The target is a putative PDDEXK endonuclease from Burkholderiaceae, possibly just one domain of it.

Target sequence: MGMKSRTKGKVGEREIASIICDLTGWNVRRKVRQLDGESDLEGVPGWCVEVKRHATATRGDISAWWGQAVTQAIAEKAAPVLFYRKNRDEWRAVWALPELGAHGYAWTVEGCIELWAFVARESVVSKEAA

Starting antibody Fv, numbered sequentially along each chain: VH: EVQLQQSGAELVRAGSSVKMSCKASGYTFTKYNMNWVKQRPGQGLEWIGYIIPRLGFTKYNEKFKGKTTLTVDKSSSTAYMQLRSLTSEDSAVYFCARLDTGIGLGFMDYWGQGTTLTVSS VL: DIQMTQTTSSLSASLGDRVTISCRASQDISNNLNWYQQKPDGTVKLLIYYTKFLQSGVPSRFSGSGSGTDYSLTISNLEQEDIATYFCQQGNSLTVTFGGGTKLEIK

Folding the sequences together gives this model.
Amino acid sequence: MGMKSRTKGKVGEREIASIICDLTGWNVRRKVRQLDGESDLEGVPGWCVEVKRHATATRGDISAWWGQAVTQAIAEKAAPVLFYRKNRDEWRAVWALPELGAHGYAWTVEGCIELWAFVARESVVSKEAA
Amino acid sequence: EVQLQQSGAELVRAGSSVKMSCKASGYTFTKYNMNWVKQRPGQGLEWIGYIIPRLGFTKYNEKFKGKTTLTVDKSSSTAYMQLRSLTSEDSAVYFCARLDTGIGLGFMDYWGQGTTLTVSS
Amino acid sequence: DIQMTQTTSSLSASLGDRVTISCRASQDISNNLNWYQQKPDGTVKLLIYYTKFLQSGVPSRFSGSGSGTDYSLTISNLEQEDIATYFCQQGNSLTVTFGGGTKLEIK
């Protein structure tokens, strides 16, 4: 990865943190010191976040990135979510259906960040009500 | 501790039906899917299907559609498998196995002890 | 369906050996590969999930690796209690499939 790819990644992480904060009210921020296998962000209750900002995103790329999100989520014992964006496109969110679990990418949910945020907020509310 | 206790061995006649049980304890029954796996003597493991207890949704291996019905009783935390129109090919050990839907991976983290079914002519 | 192949059906090794059991998928399963141990008494337990993560209570001499279509289970420092049949299983699709199993014996 060249210098521009690293910078694009950092910008993408800050962007996602800001969006999630706006949608949820959570204090979401980039991790200051990341360890191998850790998610990119902290302050997202119950979720392990992976962020990918690249010029292109093939189905194979997204599938591999989903695998990375799952690996990190196992290590952190949280639910995986992948946010990705390609040039001249919107952010996309990828996560697993609660009832089916996280299988391969073909069995995931993919949509806008707002839909994921609704799901993420509802999981916190349900846990507190219980 | 998580436990899956399966019903006892069955000796049944060809052409009849059998219903076996898998009683779960040590966890919240509706948070995990229940899988069923067949193993004929000296052979490997063959997935039959799963049921999502909260929804009653089932997914079957195509080979077992028409042969098998999976159900649950949420009040007793018990999963059931019914096999119909039994033949000698159905003689096997049948396992129930819990699948964790929390972190969303397709692995079976706890297994029952197995129920041996013998189908006589 | 995704076919899982364990070409070695039986394997003999000595105590203390390092043993590798292979598993191949008919298509990319994106690391969604699990390993199970079936003891001679018929009991089955999970060893490794998602290619490389050890289930609680599994000795560290077990490890897993692989990607794409090719996966392996490694047992270092083989012990008598490791006599068992080892099955791989893919969870990449909702239709679960197992490998044919590899029976491990100690000579």

Every structure and binding outcome here comes from prediction, with none measured in an experiment.

## Variant 1: light K52R

Light K52, in CDR-L2, only grazes target T71. Should we expect K52R to boost binding?

Result: No, expect about the same binding, so the parent (the best design so far) stays. Arginine also just grazes T71, and light S30 loses its hydrogen bond to target S63. Trading one long, positive side chain for another at the rim probably matters little.

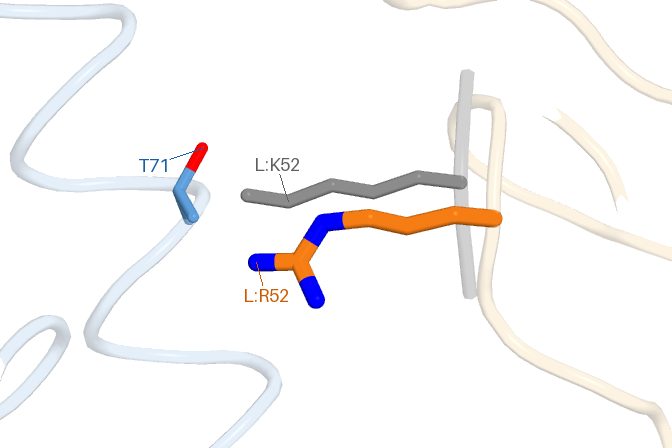
Light K52R beside target T71, with the old side chain gray, the new one orange and target residues blue. Here and below, any dashes link polar atoms that lie close in one sampled model; the discussion ignores those that don't recur across predictions.

## Variant 2: heavy L55I

Heavy L55, in CDR-H2, brushes target E99. Is binding lost with L55I?

Result: No, it is predicted to be preserved, and the parent stays. Isoleucine has no consistent target contact, while heavy I103 gains packing against target I74. The leucine's faint contact appears dispensable.

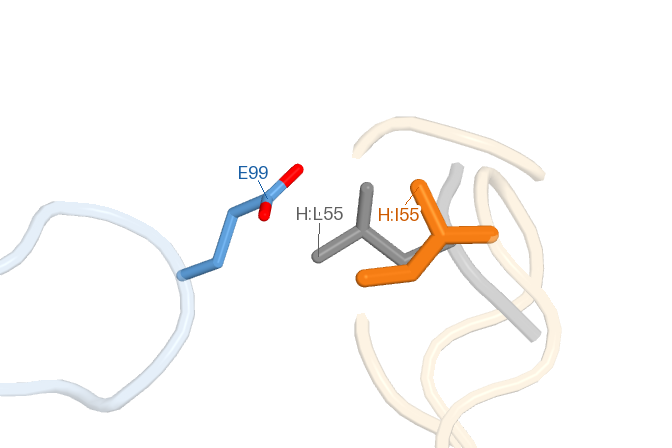
Heavy L55I near target E99.

## Variant 3: heavy L55I + light N92W

Heavy L55 brushes target E99, and light N92, in CDR-L3, forms a backbone-to-backbone hydrogen bond with target G104. Following L55I + N92W, how does the variant compare with the parent?

Result: It is predicted to bind worse and is dropped. Heavy I55 again lacks contact. Tryptophan keeps the backbone bond and lies against G104, but light S30 and F53 lose target S63 and T71, respectively. Since L55I alone is neutral, suspicion falls on the tryptophan, whose bulk may disturb the fit.

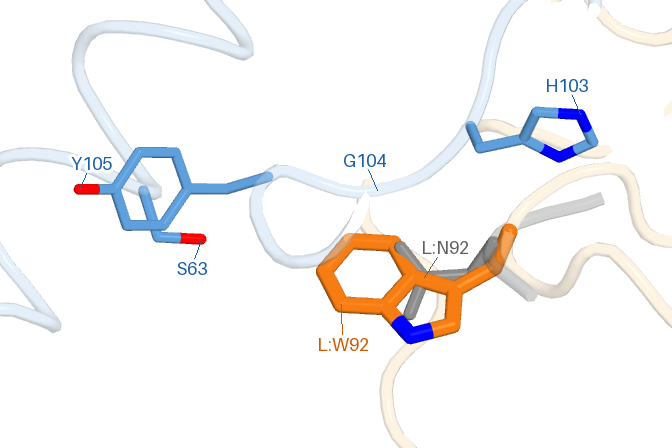
Light N92W with target S63, H103, G104 and Y105.

## Variant 4: light G91N + S93D

In CDR-L3, the backbone of light G91 hydrogen-bonds to target H103, and light S93 skims target H103 and W107. Should we expect G91N + S93D to boost binding?

Result: Yes, a boost is predicted, and this becomes the parent. Light N91 bonds to the backbones of target G101 and H103, and light D93 to target W107. Heavy Y50 gains a bond to the target L100 backbone, and light N32 settles against H103, though some contacts go, including heavy G104's bond to target A102. Polar side chains plausibly suit this loop's exposed bonding groups, but neither change can be credited alone.

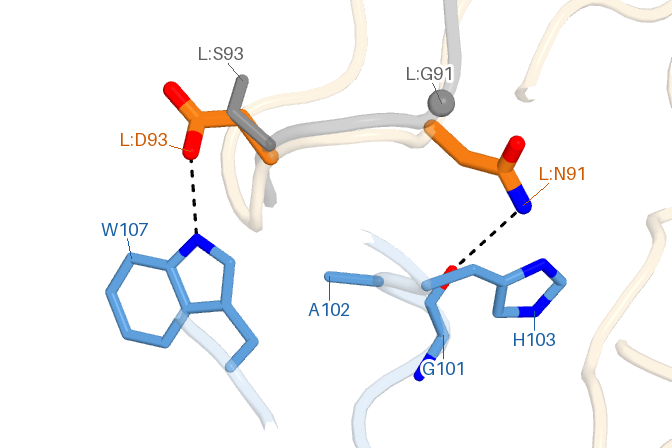
Light G91N + S93D with target G101, A102, H103 and W107.

## Variant 5: light L94Y

Light L94, in CDR-L3, nestles against target L100, A102 and W107. Is binding lost with L94Y?

Result: Yes, predicted binding declines, so leucine stays. Tyrosine keeps only W107. Its flat, rigid ring probably fits this nonpolar patch less well than a branched aliphatic side chain.

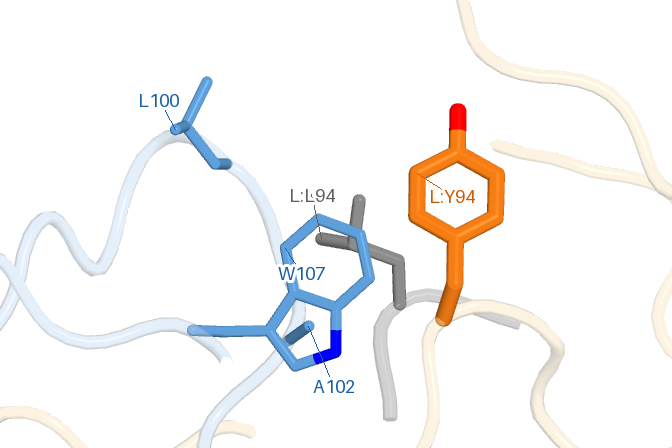
Light L94Y with target L100, A102 and W107.

## Variant 6: heavy L99F + light N92Q

Heavy L99, in CDR-H3, grazes target G101, and light N92 pairs its backbone with target G104. How does L99F + N92Q compare with the parent?

Result: It is modelled to bind worse and is set aside. Phenylalanine finds no lasting contact, while glutamine keeps the backbone bond. Heavy I103 leaves target I74, and light N91 loses its backbone bond to target H103. Either larger side chain might nudge the neighboring loops.

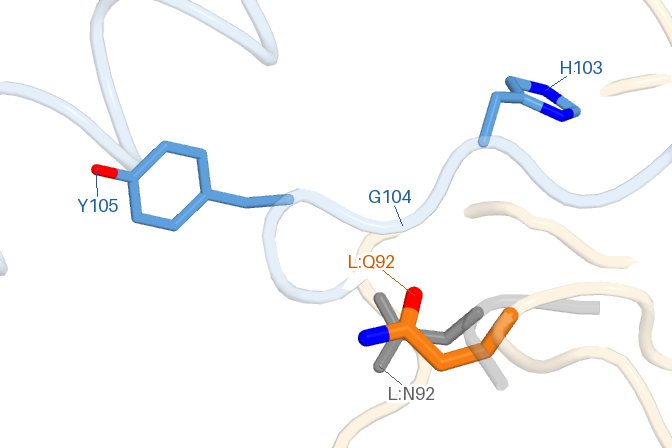
Light N92Q with target H103, G104 and Y105.

## Variant 7: heavy R54I + light N32H

Heavy R54, in CDR-H2, forms a salt bridge with target E99, and light N32, in CDR-L1, rests on target H103. Should we expect R54I + N32H to boost binding?

Result: No, expect a decline; the parent stays. Histidine bonds to the H103 backbone and packs against H103 and target G104, while isoleucine loses touch with the target. Removing E99's charged partner may outweigh those gains, though the changes are not tested separately.

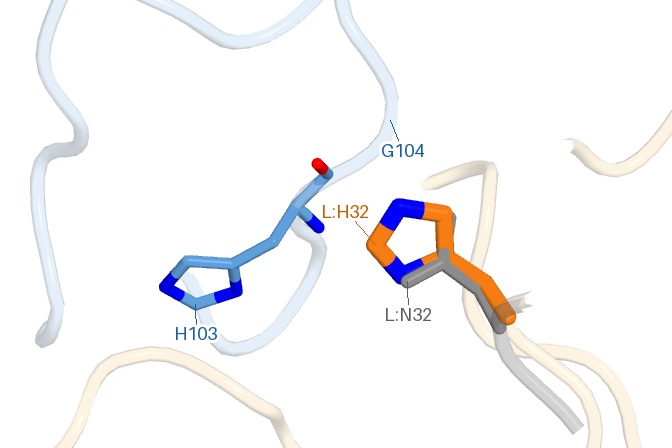
Light N32H with target H103 and G104.

## Variant 8: light N32D + V96S

Light N32 rests on target H103, while light V96, in CDR-L3, has no regular target contact. Is binding lost with N32D + V96S?

Result: Yes, predicted binding falls sharply, and both are discarded. Aspartate only skims target A102, H103 and G104, and serine makes no contact. Despite some new contacts elsewhere, heavy Y50 and light D93 lose their bonds to target L100 and W107. A charge may be costly beside this loop, or valine may support the antibody's own structure.

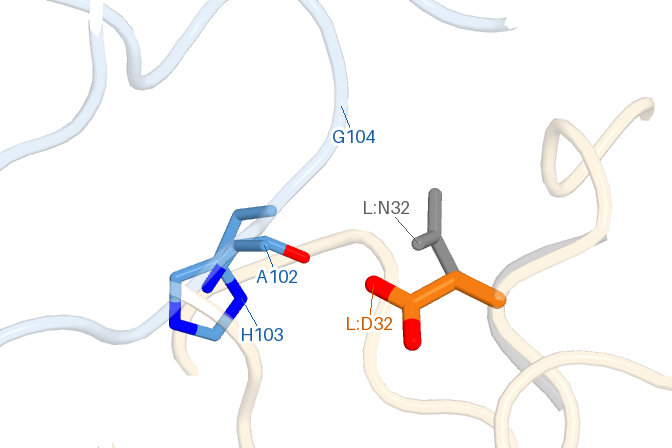
Light N32D with target A102, H103 and G104.

## Variant 9: light N91S

Light N91 hydrogen-bonds to the backbones of target G101 and H103. Following N91S, how does the variant compare with the parent?

Result: It is predicted to bind comparably, so asparagine remains. Serine loses both bonds and merely brushes target H103 and G104. Those bonds therefore seem unnecessary for variant 4's gain, which may come from light D93 or simply from replacing a flexible glycine.

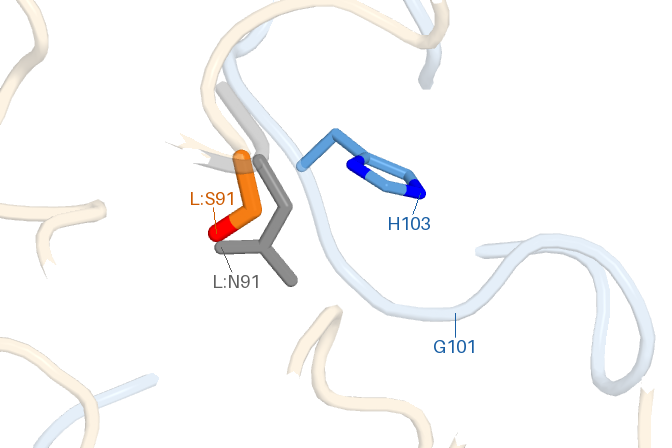
Light N91S with target G101 and H103.

## Variant 10: heavy G106R + light D93M

Heavy G106, in CDR-H3, lightly touches target G101, and light D93 bonds to target W107. Should we expect G106R + D93M to boost binding?

Result: No, expect a steep decline; the parent stays. The prediction yields no reliable binding arrangement, so new contacts cannot be read. Arginine may not fit where glycine sat, and methionine cannot replace aspartate's hydrogen bond, but either explanation is conjecture.

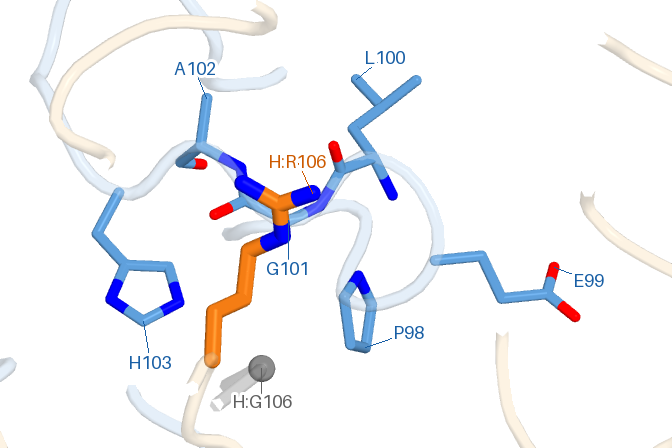
Heavy G106R, overlaid on the parent's pose, with target residues P98 through H103.

## Variant 11: heavy T101W

Heavy T101, in CDR-H3, sits against target P98. Is binding lost with T101W?

Result: Yes, computed binding declines, and threonine is kept. Tryptophan still packs against P98 but gains no partner, and heavy Y50 loses its bond to the target L100 backbone. The large ring may disturb the fit along this short helix.

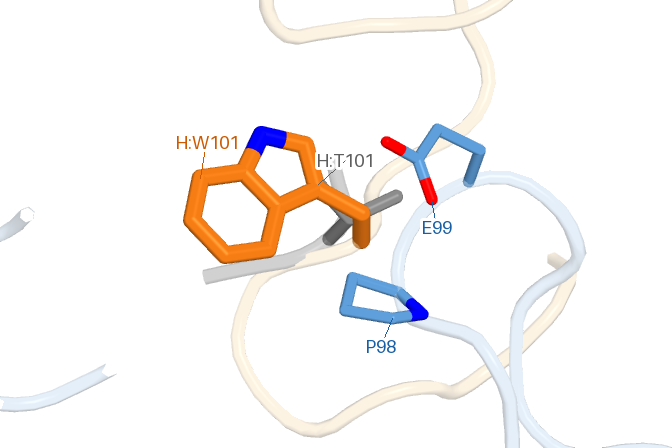
Heavy T101W with target P98 and E99.

## Variant 12: heavy L105D + F107E

In CDR-H3, heavy L105 lies against target I74 and H103, while heavy F107 has no consistent target contact. How does L105D + F107E compare with the parent?

Result: It is predicted to bind worse and is dropped. The pose shifts, with aspartate bonding to the H103 backbone and glutamate making no contact. Heavy L105's packing is gone, as is that of heavy I103 on I74 and light N32 on H103. Negative charges are probably poor substitutes for nonpolar side chains here.

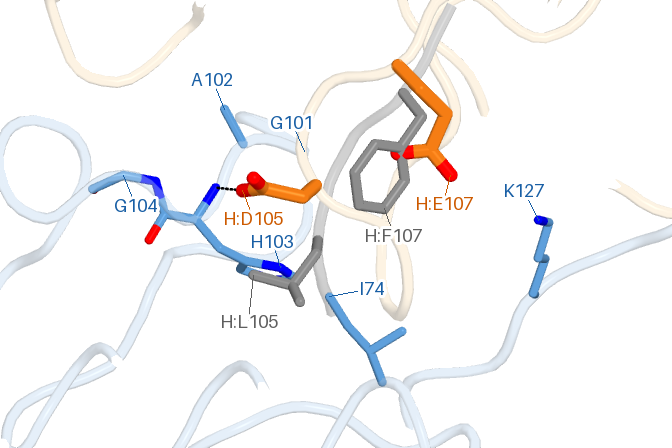
Heavy L105D + F107E, with the parent overlaid on the new pose, near target I74, G101, A102, H103 and G104.

## Variant 13: heavy F107L

Heavy F107 makes no sustained contact with the target in this parent. Should we expect F107L to boost binding?

Result: No, expect little difference; the parent stays. Leucine also stays clear of the target, suggesting that a nonpolar side chain suffices without an aromatic ring.

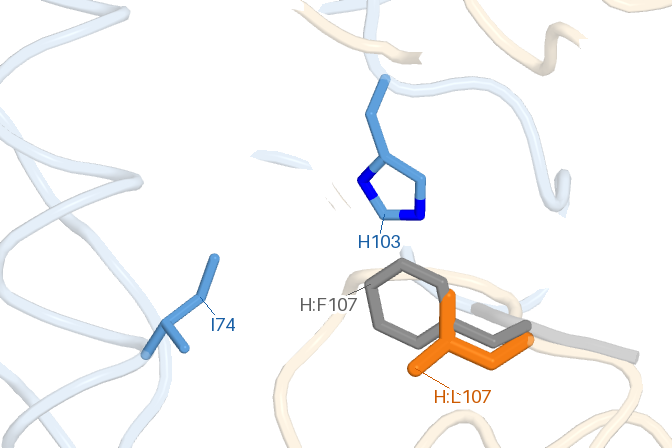
Heavy F107L near target I74 and H103.

## Variant 14: light Y49L

Light Y49, a framework residue next to CDR-L2, only grazes target I74 in this parent. Is binding lost with Y49L?

Result: No, predicted binding improves, making this the new parent. Leucine packs against I74, heavy L105 reaches target P80, and light F53 reaches target A75. Heavy I103 leaves I74, and the hydrogen bonds from heavy Y50 and light D93 disappear. The smaller, branched side chain probably lets the helix's nonpolar face seat more snugly.

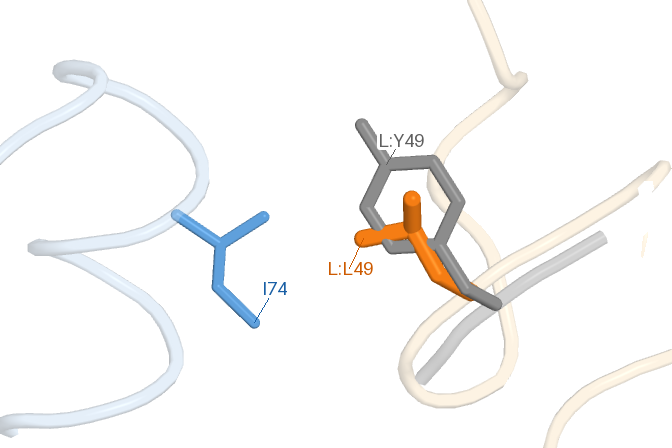
Light Y49L beside target I74.

## Variant 15: light N92Y

Light N92 still pairs its backbone with target G104. Following N92Y, how does the variant compare with the parent?

Result: It is expected to bind comparably and is not adopted. Tyrosine keeps the bond and lies against G104, and light D93 regains target W107. However, heavy R54 loses its salt bridge to target E99, and heavy F107 and light N91 lose contacts with target H103. These gains and losses may cancel. The contacts do not clearly explain why tyrosine is tolerated when tryptophan, in an earlier parent, apparently is not.

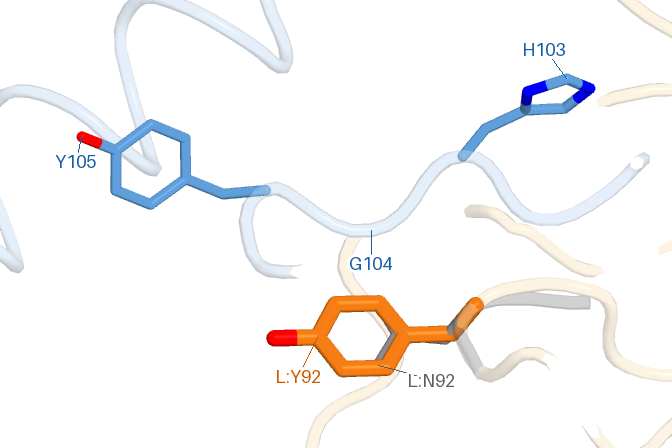
Light N92Y with target H103, G104 and Y105.

## Variant 16: light F53W + L94T

Light F53, in CDR-L2, covers target T71, I74 and A75, and light L94 meets target L100, A102 and W107. Should we expect F53W + L94T to boost binding?

Result: No, expect a large decline; the parent stays. Tryptophan loses T71 and threonine loses L100. Heavy Y50 also leaves L100, and light Y50 loses its bond to the target G67 backbone. Both patches seem to fit less well, and the blame cannot be divided.

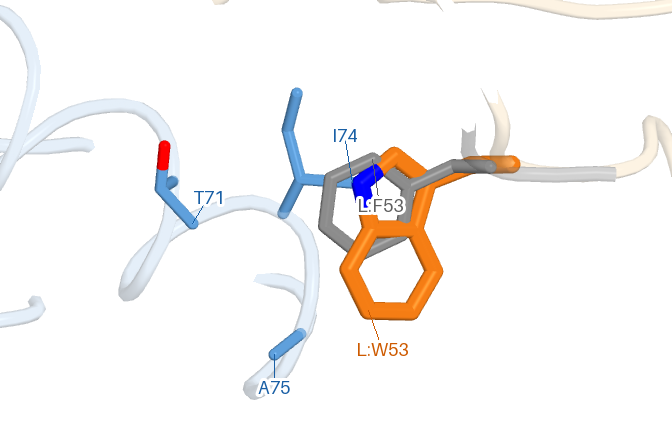
Light F53W with target T71, I74 and A75.

## Variant 17: light L94N

Light L94 sits against target L100, A102 and W107. Is binding lost with L94N?

Result: Yes, predicted binding drops steeply, and leucine stays. Asparagine keeps only W107. Heavy T101 gains a bond to the target P98 backbone, but contacts with target P80 and H103 are lost elsewhere. Asparagine is close to leucine in size, so its polarity is the likely problem. Every replacement tried here loses L100.

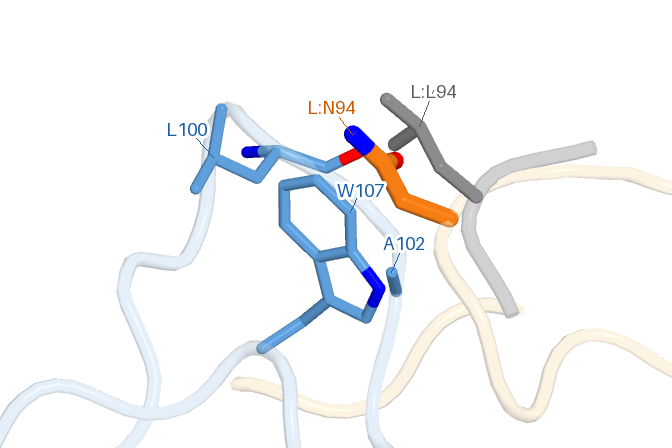
Light L94N with target L100, A102 and W107.

## The final design

The best design is variant 14, carrying light Y49L + G91N + S93D. It is predicted to bind far better than the start, with moderate confidence in the modelled interface.

Final sequences: VH: EVQLQQSGAELVRAGSSVKMSCKASGYTFTKYNMNWVKQRPGQGLEWIGYIIPRLGFTKYNEKFKGKTTLTVDKSSSTAYMQLRSLTSEDSAVYFCARLDTGIGLGFMDYWGQGTTLTVSS VL: DIQMTQTTSSLSASLGDRVTISCRASQDISNNLNWYQQKPDGTVKLLILYTKFLQSGVPSRFSGSGSGTDYSLTISNLEQEDIATYFCQQNNDLTVTFGGGTKLEIK

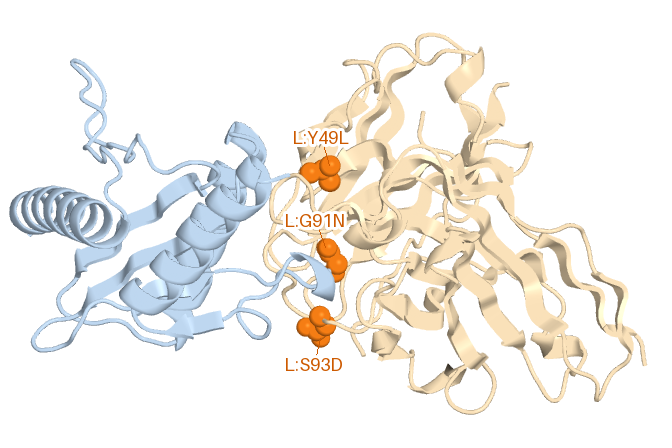
The final complex, with the target pale blue, the binder pale orange and side chains that differ from the start as orange spheres.

## What this target wants

The predictions favor well-fitted nonpolar side chains on two patches. Target V70, T71, I74 and A75 form a helical face covered by light L49, Y50 and F53 and heavy L105, with leucine preferred to tyrosine at light 49. Target L100, A102 and W107 favor leucine at light 94 over aromatic or polar replacements.

Along the target loop from G101 to G104, the models favor hydrogen bonding from CDR-L3. Light 91 accepts asparagine or serine, paired with aspartate at light 93, while light 92 bonds through its backbone and gains nothing from the larger side chains tried. Target E99 is met by heavy N33, I52 and R54, whose positive charge seems worth keeping, although its salt bridge is not shown to be essential.

The predictions argue against tryptophan at heavy 101. More tentatively, since these changes come in pairs, they discourage arginine at heavy 106 and negative charges at heavy 105, heavy 107 or light 32.